Designing a minibinder against a Gcp-like protein

How can a small protein cover a surface where oily side chains lie right beside charged ones? Burying nonpolar groups generally pays, while taking water away from a charge costs energy unless a partner replaces it. A mostly helical site on a Gcp-like domain-containing protein from Desulfuromonadales poses this problem to a 71-residue minibinder. All structures and binding effects here are computed, not measured.

Target sequence: MTLLAIDTASSAGSIALCRDEKLCGEILFNVHSTHSERLMVGVRQVLADTGTALESVDAFVVVHGPGSFTGLRVGMATAKGLAMATGRPLIGVSSLQTLAMNVAETEYPVCALLDARKKEVYAGLFRMRRMHPVPLASERVIAPADLVRQIKEPMLFVGEGAVVYRSLIEDHLGVQAHFAPWVLNSPRASLAALLALERLRLGETQTPLTLIPAYIRPSEAEITWALKHPGQGS

Starting binder: MEFEFTEEEKKEIIVYMPQMFELIFEFMEKVGFDEEKKEESFQLLKEIFNEELNLDDELIDFPIYEFEKYR

Predicted structure:
């Protein structure tokens, strides 16, 4: 089974090609440039370097959020376009679950963090069981100070939000705060593919029409529209 | 959906759009889509991209045969 996975939910971008439970090729780029300029070059490069024809891809995996509004939209458009053209299944996975997979062997609960701007984070809390993130709470947007006040046990922090807010987390939690090594704070599309495998085997797939972003908070555009049109939005 | 990307974001998406269509048209050529299937697929891609990227139709409406010139 051949999977092509795309993660553009954060400032980092990743594309992976997995075949028969083997990671055949993966690109990770974490530069402050637009995903739109690098994504299709990356998709072509991964297909070329793995000797994979697009028609031989059995399913497409996309990280559908939470995360960057622009990044999610470009990644979603790419995955939906490929799925539509090939007639192949599409699977959306959580960005926070994908991050937690970077530290799947830990004995600690995992707090995956993405920077959500406005001094907030997207946060997911998981216990890792046999490479599977088991949610301890609903994924949410929260101020980091409020998040750390809710933490009552040793915790392993992972993701860009853990880097940005490290000092705040350490000041509140002290020795209870553990942090992933820096190389593990970037999302990897291969881990998104791994998360999608069981859903694909169960036939729990989506279509370009049914896959939507995992919204925890309205986009800046949607907030702006609602403010200009009170009582008209649902 | 009623959102607007900034003008800089729109410029970035405009660079992305031809690259995406090119990959898909190459696939359609390789697997043997006729011109009717290519046009149908192009319209579906326009619908997907309009929903996800809120681009005006003028930026999406380049004809499929224009890619044939550059291959």
């Amino acid at each position: 089974m051949t999977l092509l996975a795309i993660d553009t939910a954060s400032s980092a971008g990743s594309i992976a090609l997995c075949r028969d439970e083997k990671l055949c090729g993966e690109i990770l780029f974490n530069v402050h440039s637009t995903h739109s300029e690098r994504l299709m070059v990356g998709v072509r490069q991964v297909l070329a370097d793995t000797g994979t024809a697009l028609e031989s891809v059995d399913a497409f995996v996309v990280v559908h959020g939470p995360g960057s509004f622009t990044g999610l939209r470009v990644g979603m458009a790419t995955a939906k376009g490929l799925a539509m053209a090939t007639g192949r299944p599409l699977i959306g996975v959580s960005s926070l679950q994908t991050l937690a997979m970077n530290v799947a062997e830990t004995e600690y609960p995992v707090c995956a963090l993405l920077d959500a701007r406005k001094k907030e984070v997207y946060a997911g809390l998981f216990r890792m069981r046999r490479m599977h993130p088991v949610p301890l709470a609903s994924e949410r947007v929260i101020a980091p100070a409020d998040l750390v006040r809710q933490i009552k046990e040793p915790m392993l922090f992972v993701g860009e939000g853990a880097v940005v807010y490290r000092s705040l987390i350490e000041d509140h939690l002290g020795v209870q705060a553990h942090f992933a090594p820096w190389v593990l704070n970037s999302p990897r599309a291969s881990l998104a593919a791994l998360l999608a495998l069981e859903r694909l085997r169960l036939g729990e797939t989506q279509t370009p029409l049914t896959l939507i972003p995992a919204y925890i908070r309205p986009s800046e555009a949607e907030i702006t529209w609602a403010l200009k049109h009170p009582g008209q939005g649902s | 959906m009623e959102f607007e990307f900034t003008e800089e974001e729109k410029k970035e998406i405009i660079v992305y759009m031809p690259q995406m269509f090119e990959l898909i048209f190459e696939f359609m050529e390789k697997v043997g889509f006729d011109e009717e299937k290519k046009e149908e697929s192009f319209q579906l891609l326009k619908e997907i991209f309009n929903e996800e990227l809120n681009l005006d139709d003028e930026l999406i409406d380049f004809p499929i045969y224009e890619f044939e010139k550059y291959r």

Each mutant is made from, and compared with, the working design, meaning the best binder so far. Mutations are always in the binder.

Binder Glu9, in the first helix, hydrogen-bonds to the target's Thr70. Hypothetically, would E9D make binding worse or better?

Prediction: Neither, so Glu9 stays. The shorter aspartate keeps the hydrogen bond and rests against Thr70, suggesting that either acid can reach this partner.

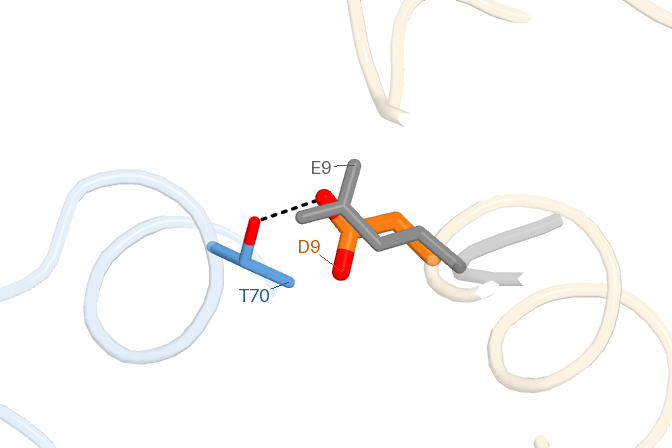
E9D beside target Thr70, with the old side chain gray, the new one orange and the target's residues blue. Here and below, any dashes link polar atoms that lie close in one sampled model; the description keeps to bonds found in a majority of the models.

Binder Glu12 lies against the target's Thr34 and makes a backbone hydrogen bond with its Ser36. Is binding lower or higher after E12Y?

Prediction: Lower. The mutant has no reliable bound structure, so contacts cannot explain the loss, though the bulky ring may be hard to accommodate.

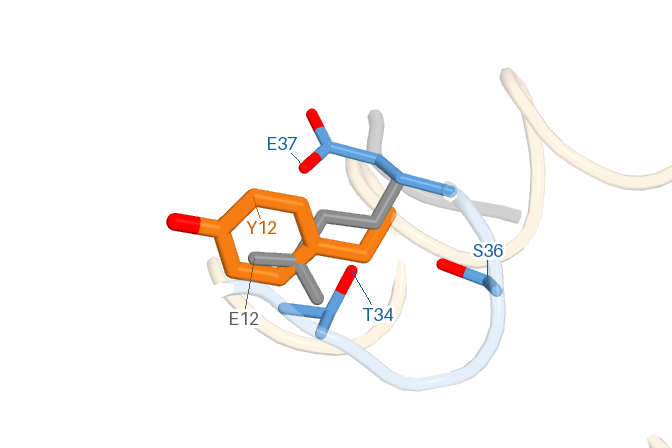
E12Y beside target Thr34, Ser36 and Glu37.

Binder Glu4 grazes target Ala221, Glu26 forms a salt bridge with target Arg44, and Phe27 covers target Leu54, Glu55, Ala85 and Thr86. Does E4Y+E26M+F27A bind more tightly than the working design?

Prediction: No, it binds far more weakly, and its placement is uncertain. Losing both a charge pair and a large nonpolar ring is a plausible cause, but the effects cannot be separated.

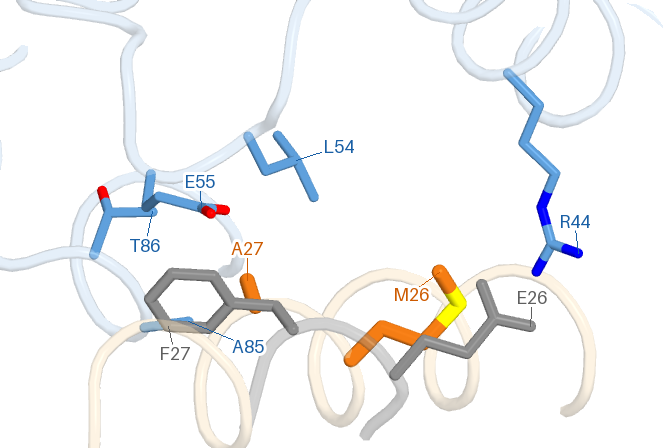
F27A and E26M with target Arg44, Leu54, Glu55, Ala85 and Thr86.

Binder Leu23, in the first helix, touches the target's Met40 and Arg44. Does L23F improve binding, or is it a liability?

Prediction: It improves binding greatly and enters the working design. Phe23 keeps those contacts and also reaches target Leu47, Leu54 and Leu82, probably filling a hydrophobic pocket that leucine leaves partly empty. The gain comes although binder Lys30 loses its salt bridge to target Glu55.

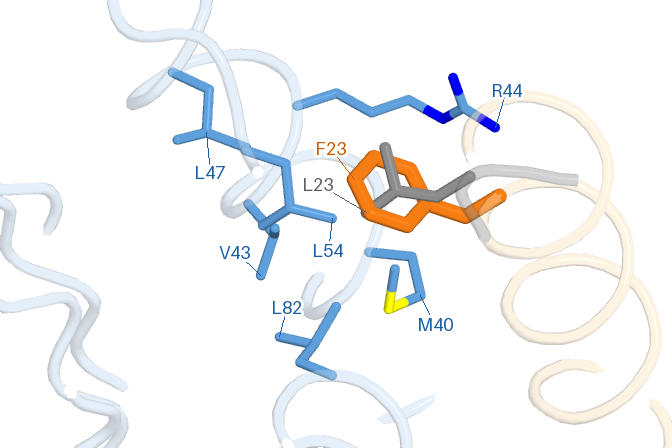
L23F among target Met40, Val43, Arg44, Leu47, Leu54 and Leu82.

Binder Val15 only brushes the target's Ser36. Would V15I make binding worse or better?

Prediction: Neither, and valine is kept. Ile15 leans on target Glu37, and binder Lys30 regains its salt bridge, but these contacts seem to add little.

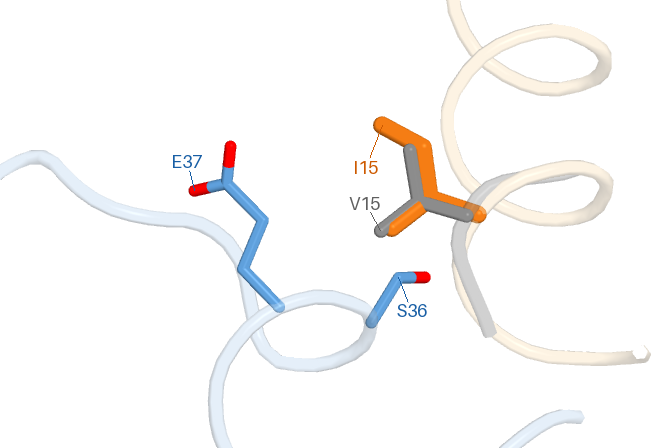
V15I near target Ser36 and Glu37.

Binder Ile24 sits against the target's Ala85. Is binding lower or higher after I24Y?

Prediction: Much lower. Tyr24 contacts target Gly81, Leu82 and Ala85 and hydrogen-bonds to the backbone of Thr78 and Leu82. However, binder Met20 loses its hold on Gly81 and Leu82. The ring probably crowds a closely fitted spot, making its contacts at a neighbor's expense.

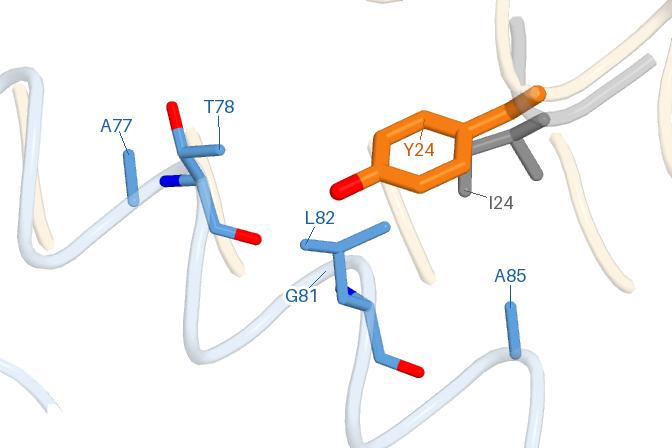
I24Y against target Ala77, Thr78, Gly81, Leu82 and Ala85.

Binder Val31 scarcely reaches the target's Glu55. Does the V31N mutant bind more tightly?

Prediction: No, binding is essentially unchanged, and valine remains. Asn31 makes the same faint contact, so little seems to depend on this side chain.

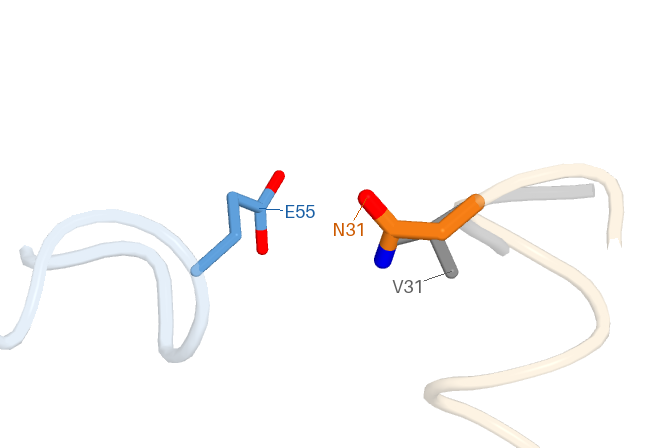
V31N near target Glu55.

Binder Phe27 spans the target's Leu54, Glu55, Ala85 and Thr86. Is F27Y an improvement or a liability?

Prediction: Neither; it is neutral and is not adopted. Tyr27 covers the same residues, and binder Lys30 pairs with target Glu55. The shared aromatic ring is likely what matters.

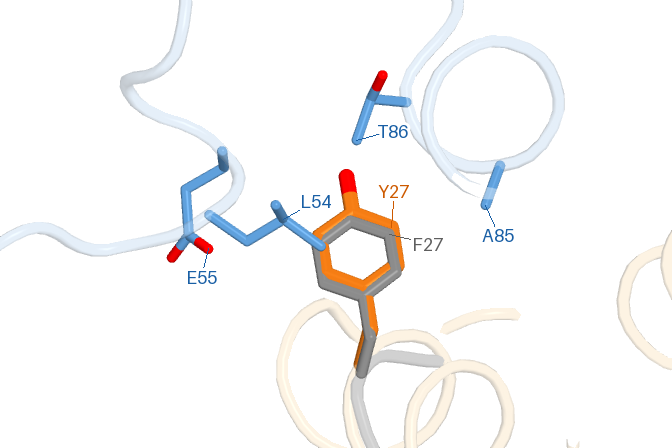
F27Y with target Leu54, Glu55, Ala85 and Thr86.

In the binder's opening loop, Phe3 touches target Phe69, Arg73, Ala221 and Glu222, while Ile13 and Glu29 in its first helix have no lasting target contact. Would F3Y+I13L+E29K make binding worse or better?

Prediction: Worse. Tyr3 keeps only Phe69 and adds a hydrogen bond to target Thr70; Leu13 skims the target and Lys29 stays clear. Binder Glu12 trades its bond with target Ser36 for one with Thr34 and comes close to target Glu37. Repulsion between these acids may contribute, though no single mutation can be blamed.

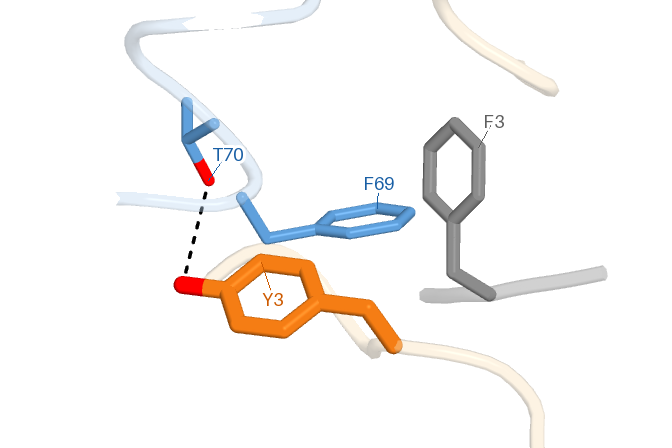
F3Y with target Phe69 and Thr70, the earlier binder overlaid on the mutant's pose.

Binder Gln19 touches target Met40 and bonds to the backbone of target Ser36. Leu53, in the binder's second helix, meets target Arg73, Val74 and Ala77, and Phe3 has the loop contacts just described. Is binding lower or higher after F3Q+Q19S+L53Y?

Prediction: Far lower. Gln3 retains only target Phe69, Ser19 hardly reaches the target, and Tyr53 keeps leucine's partners. Thinner packing at positions 3 and 19 could be responsible, as could extra bulk at 53.

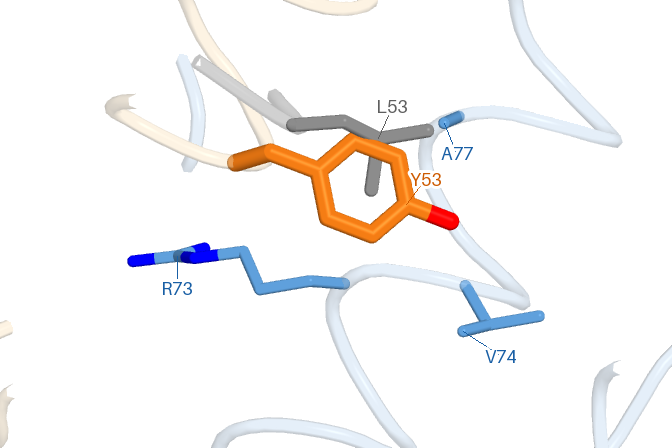
L53Y against target Arg73, Val74 and Ala77.

Binder Phe5 rests on target Phe69 and Arg73, Phe23 occupies the leucine-lined pocket, and Phe27 covers the adjoining patch. Does F5Y+F23I+F27R bind more tightly than the working design?

Prediction: No, binding is much weaker, with no dependable bound arrangement. Removing the neighboring rings at 23 and 27 probably strips away central packing, although the mutations act together here.

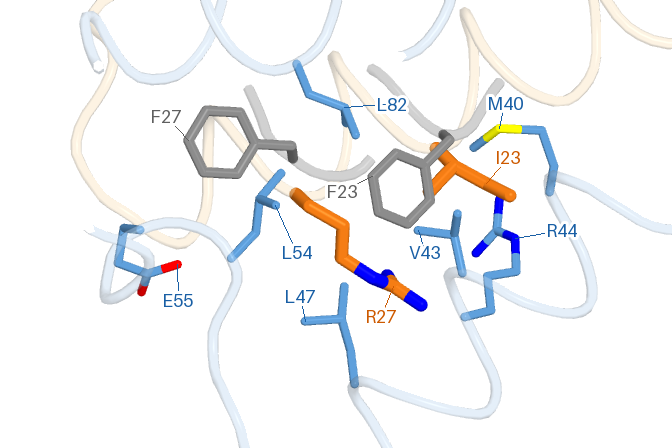
F23I and F27R overlaid on the earlier design's pose, near target Met40, Arg44, Leu47, Leu54, Glu55 and Leu82.

Binder Phe23 contacts the target's Met40, Arg44, Leu47, Leu54 and Leu82. Does F23Q improve binding, or is it a liability?

Prediction: It is a severe liability, and the binder cannot be placed with confidence. A polar amide is presumably a poor match for a pocket offering few hydrogen-bond partners.

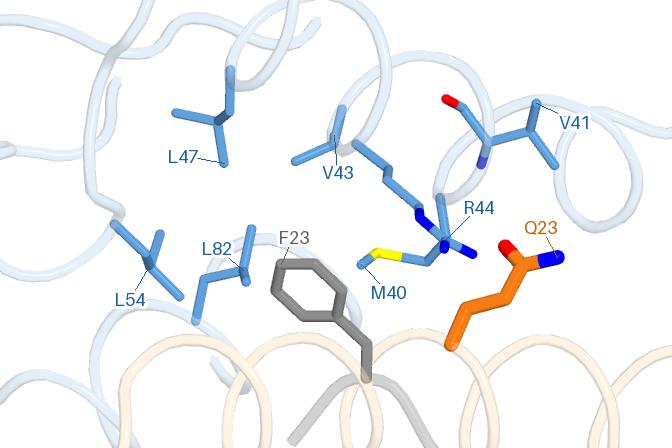
F23Q among target Met40, Val41, Val43, Arg44, Leu47, Leu54 and Leu82.

Isoleucine puts a smaller, branched hydrocarbon in the pocket that binder Phe23 occupies. Would F23I alone make binding worse or better?

Prediction: Far worse. Ile23 touches target Met40 and Arg44 but misses the leucines, and binder Tyr16 loses contact with target Val74 and the Thr78 backbone. Being hydrophobic is apparently not enough without the ring's reach.

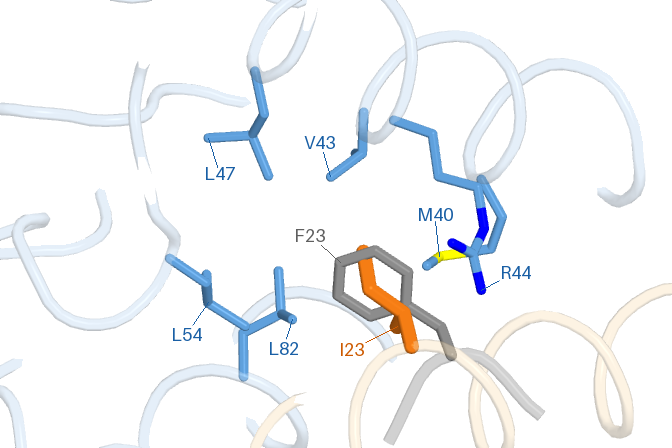
F23I among target Met40, Val43, Arg44, Leu47, Leu54 and Leu82.

Binder Phe5 lies on target Phe69 and Arg73, Val15 grazes target Ser36, and Phe23 fills the pocket. Is binding lower or higher after F5E+V15T+F23N?

Prediction: Much lower, and no trustworthy complex emerges. A short, polar residue at 23 fits the earlier losses there, but the other mutations may add to the damage.

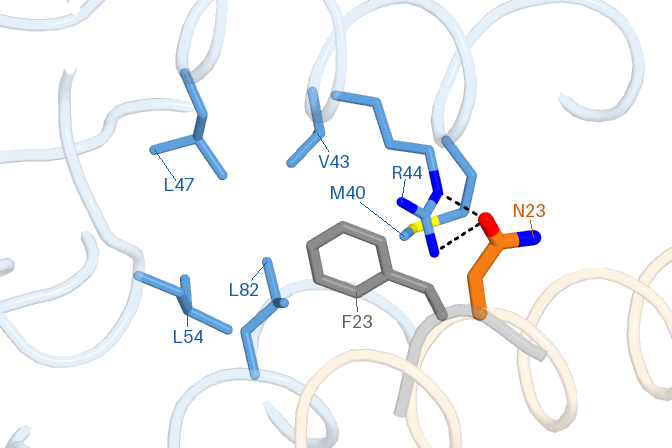
F23N among target Met40, Val43, Arg44, Leu47, Leu54 and Leu82.

Binder Phe3 touches target Phe69, Arg73, Ala221 and Glu222, Glu12 meets target Thr34 and Ser36, and Leu44, in the binder's second helix, rests on target Met84. Does F3Y+E12S+L44K bind more tightly?

Prediction: Yes, and it becomes the working design. Tyr3 touches Phe69 and hydrogen-bonds to target Thr70, binder Ser12 and Gln19 bond to the backbone of target Glu37, and Lys44 still lies on Met84. Since F3Y also appears in a losing mutant, its companions may matter. A small, neutral serine could avoid repelling Glu37, but its effect is not isolated.

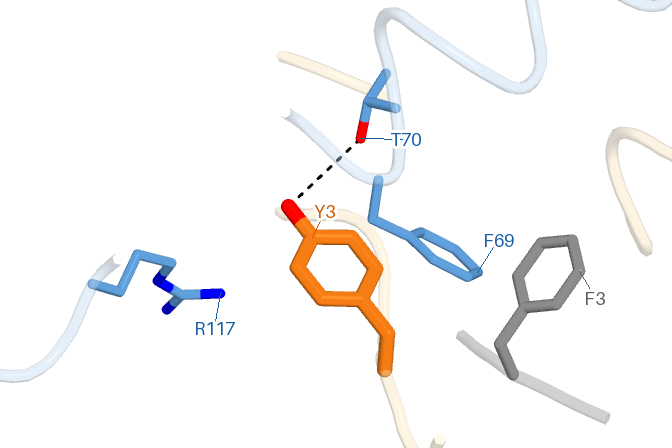
F3Y with target Phe69, Thr70 and Arg117, the earlier binder overlaid on the mutant's pose.

Binder Phe27 still covers the target's Leu54, Glu55, Ala85 and Thr86. Is F27N an improvement or a liability?

Prediction: A major liability. Asn27 reaches only Leu54, and binder Lys30 loses its salt bridge to Glu55. Given that tyrosine is tolerated, this patch seems to need a broad ring.

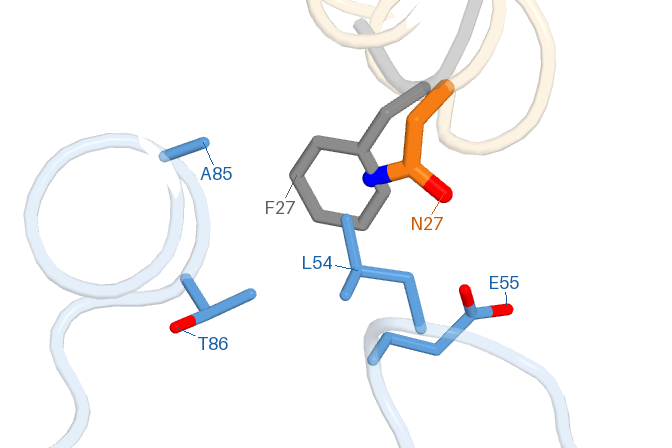
F27N with target Leu54, Glu55, Ala85 and Thr86.

Binder Val15 and Val31 now touch target Glu37 and Glu55 respectively, while binder Glu52 contacts target Ala77 and forms a salt bridge with Lys80. Would V15N+V31T+E52Y make binding worse or better?

Prediction: Worse. Asn15 hydrogen-bonds to Glu37 and Thr31 loses steady contact. Tyr52 spreads over target Arg73, Met76, Lys80 and Pro213, with hydrogen bonds to Arg73 and Lys80. These additions may not repay the salt bridges lost from binder positions 30 and 52, though the cause is unresolved.

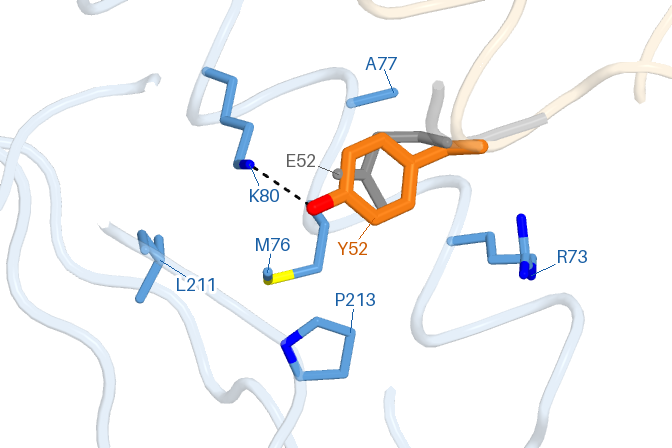
E52Y near target Arg73, Met76, Ala77, Lys80, Leu211 and Pro213.

Binder Phe23 and Phe27 cover the pocket and its adjoining patch, and Glu52 pairs with target Lys80. Does F23Q+F27D+E52Y bind more tightly than the working design?

Prediction: No, binding is far weaker, and the bound position is unclear. F23Q alone causes a large loss in the earlier working design, and an aspartate near target Glu55 could add repulsion.

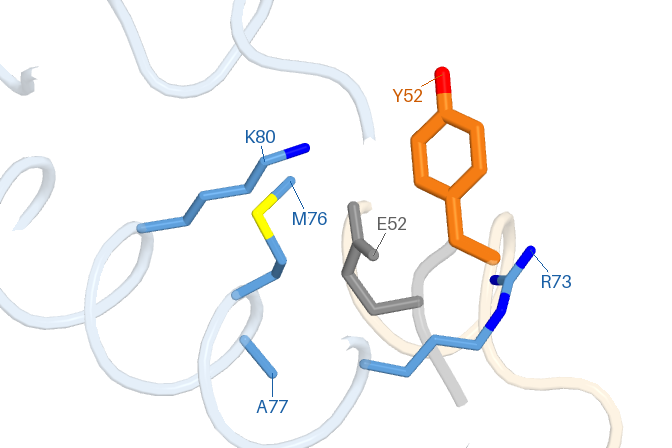
E52Y overlaid on the earlier design's pose, near target Arg73, Met76, Ala77 and Lys80.

The best design overall carries F3Y+E12S+L23F+L44K. It is predicted to bind far better than the starting binder, with a confidently modelled interface.

Final binder: MEYEFTEEEKKSIIVYMPQMFEFIFEFMEKVGFDEEKKEESFQKLKEIFNEELNLDDELIDFPIYEFEKYR

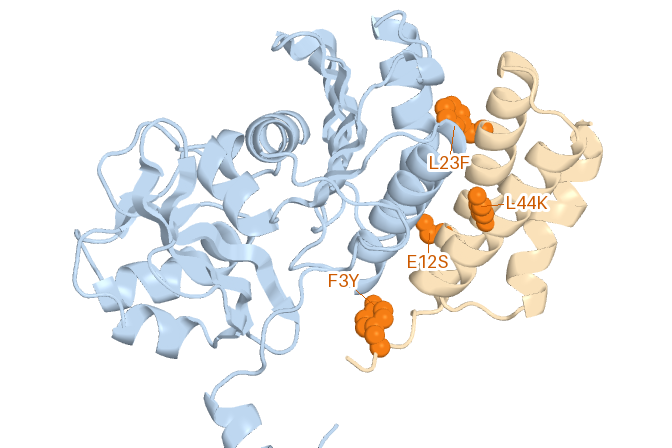
The whole final complex, with the target pale blue, the binder pale orange and the side chains that differ from the start as orange spheres.

What does this target want from a binder? The predictions favor, above all, aromatic rings on the binder's first helix: phenylalanine at 23 to reach target Leu47, Leu54 and Leu82, and phenylalanine or tyrosine at 27. Binder Tyr16, Met20 and Ile24 continue this face, while Glu26 and Glu52 pair with target Arg44 and Lys80, although the separate worth of those salt bridges is untested. Binder Tyr3, Ser12 and Lys44 are favored as a set, and positions 9, 15 and 31 tolerate the modest single changes tried.

The predictions disfavor smaller or polar replacements for the rings at 23 and 27, and a bulky tyrosine at 12 or 24. They also caution against adding contacts in one place at the cost of the packing next door.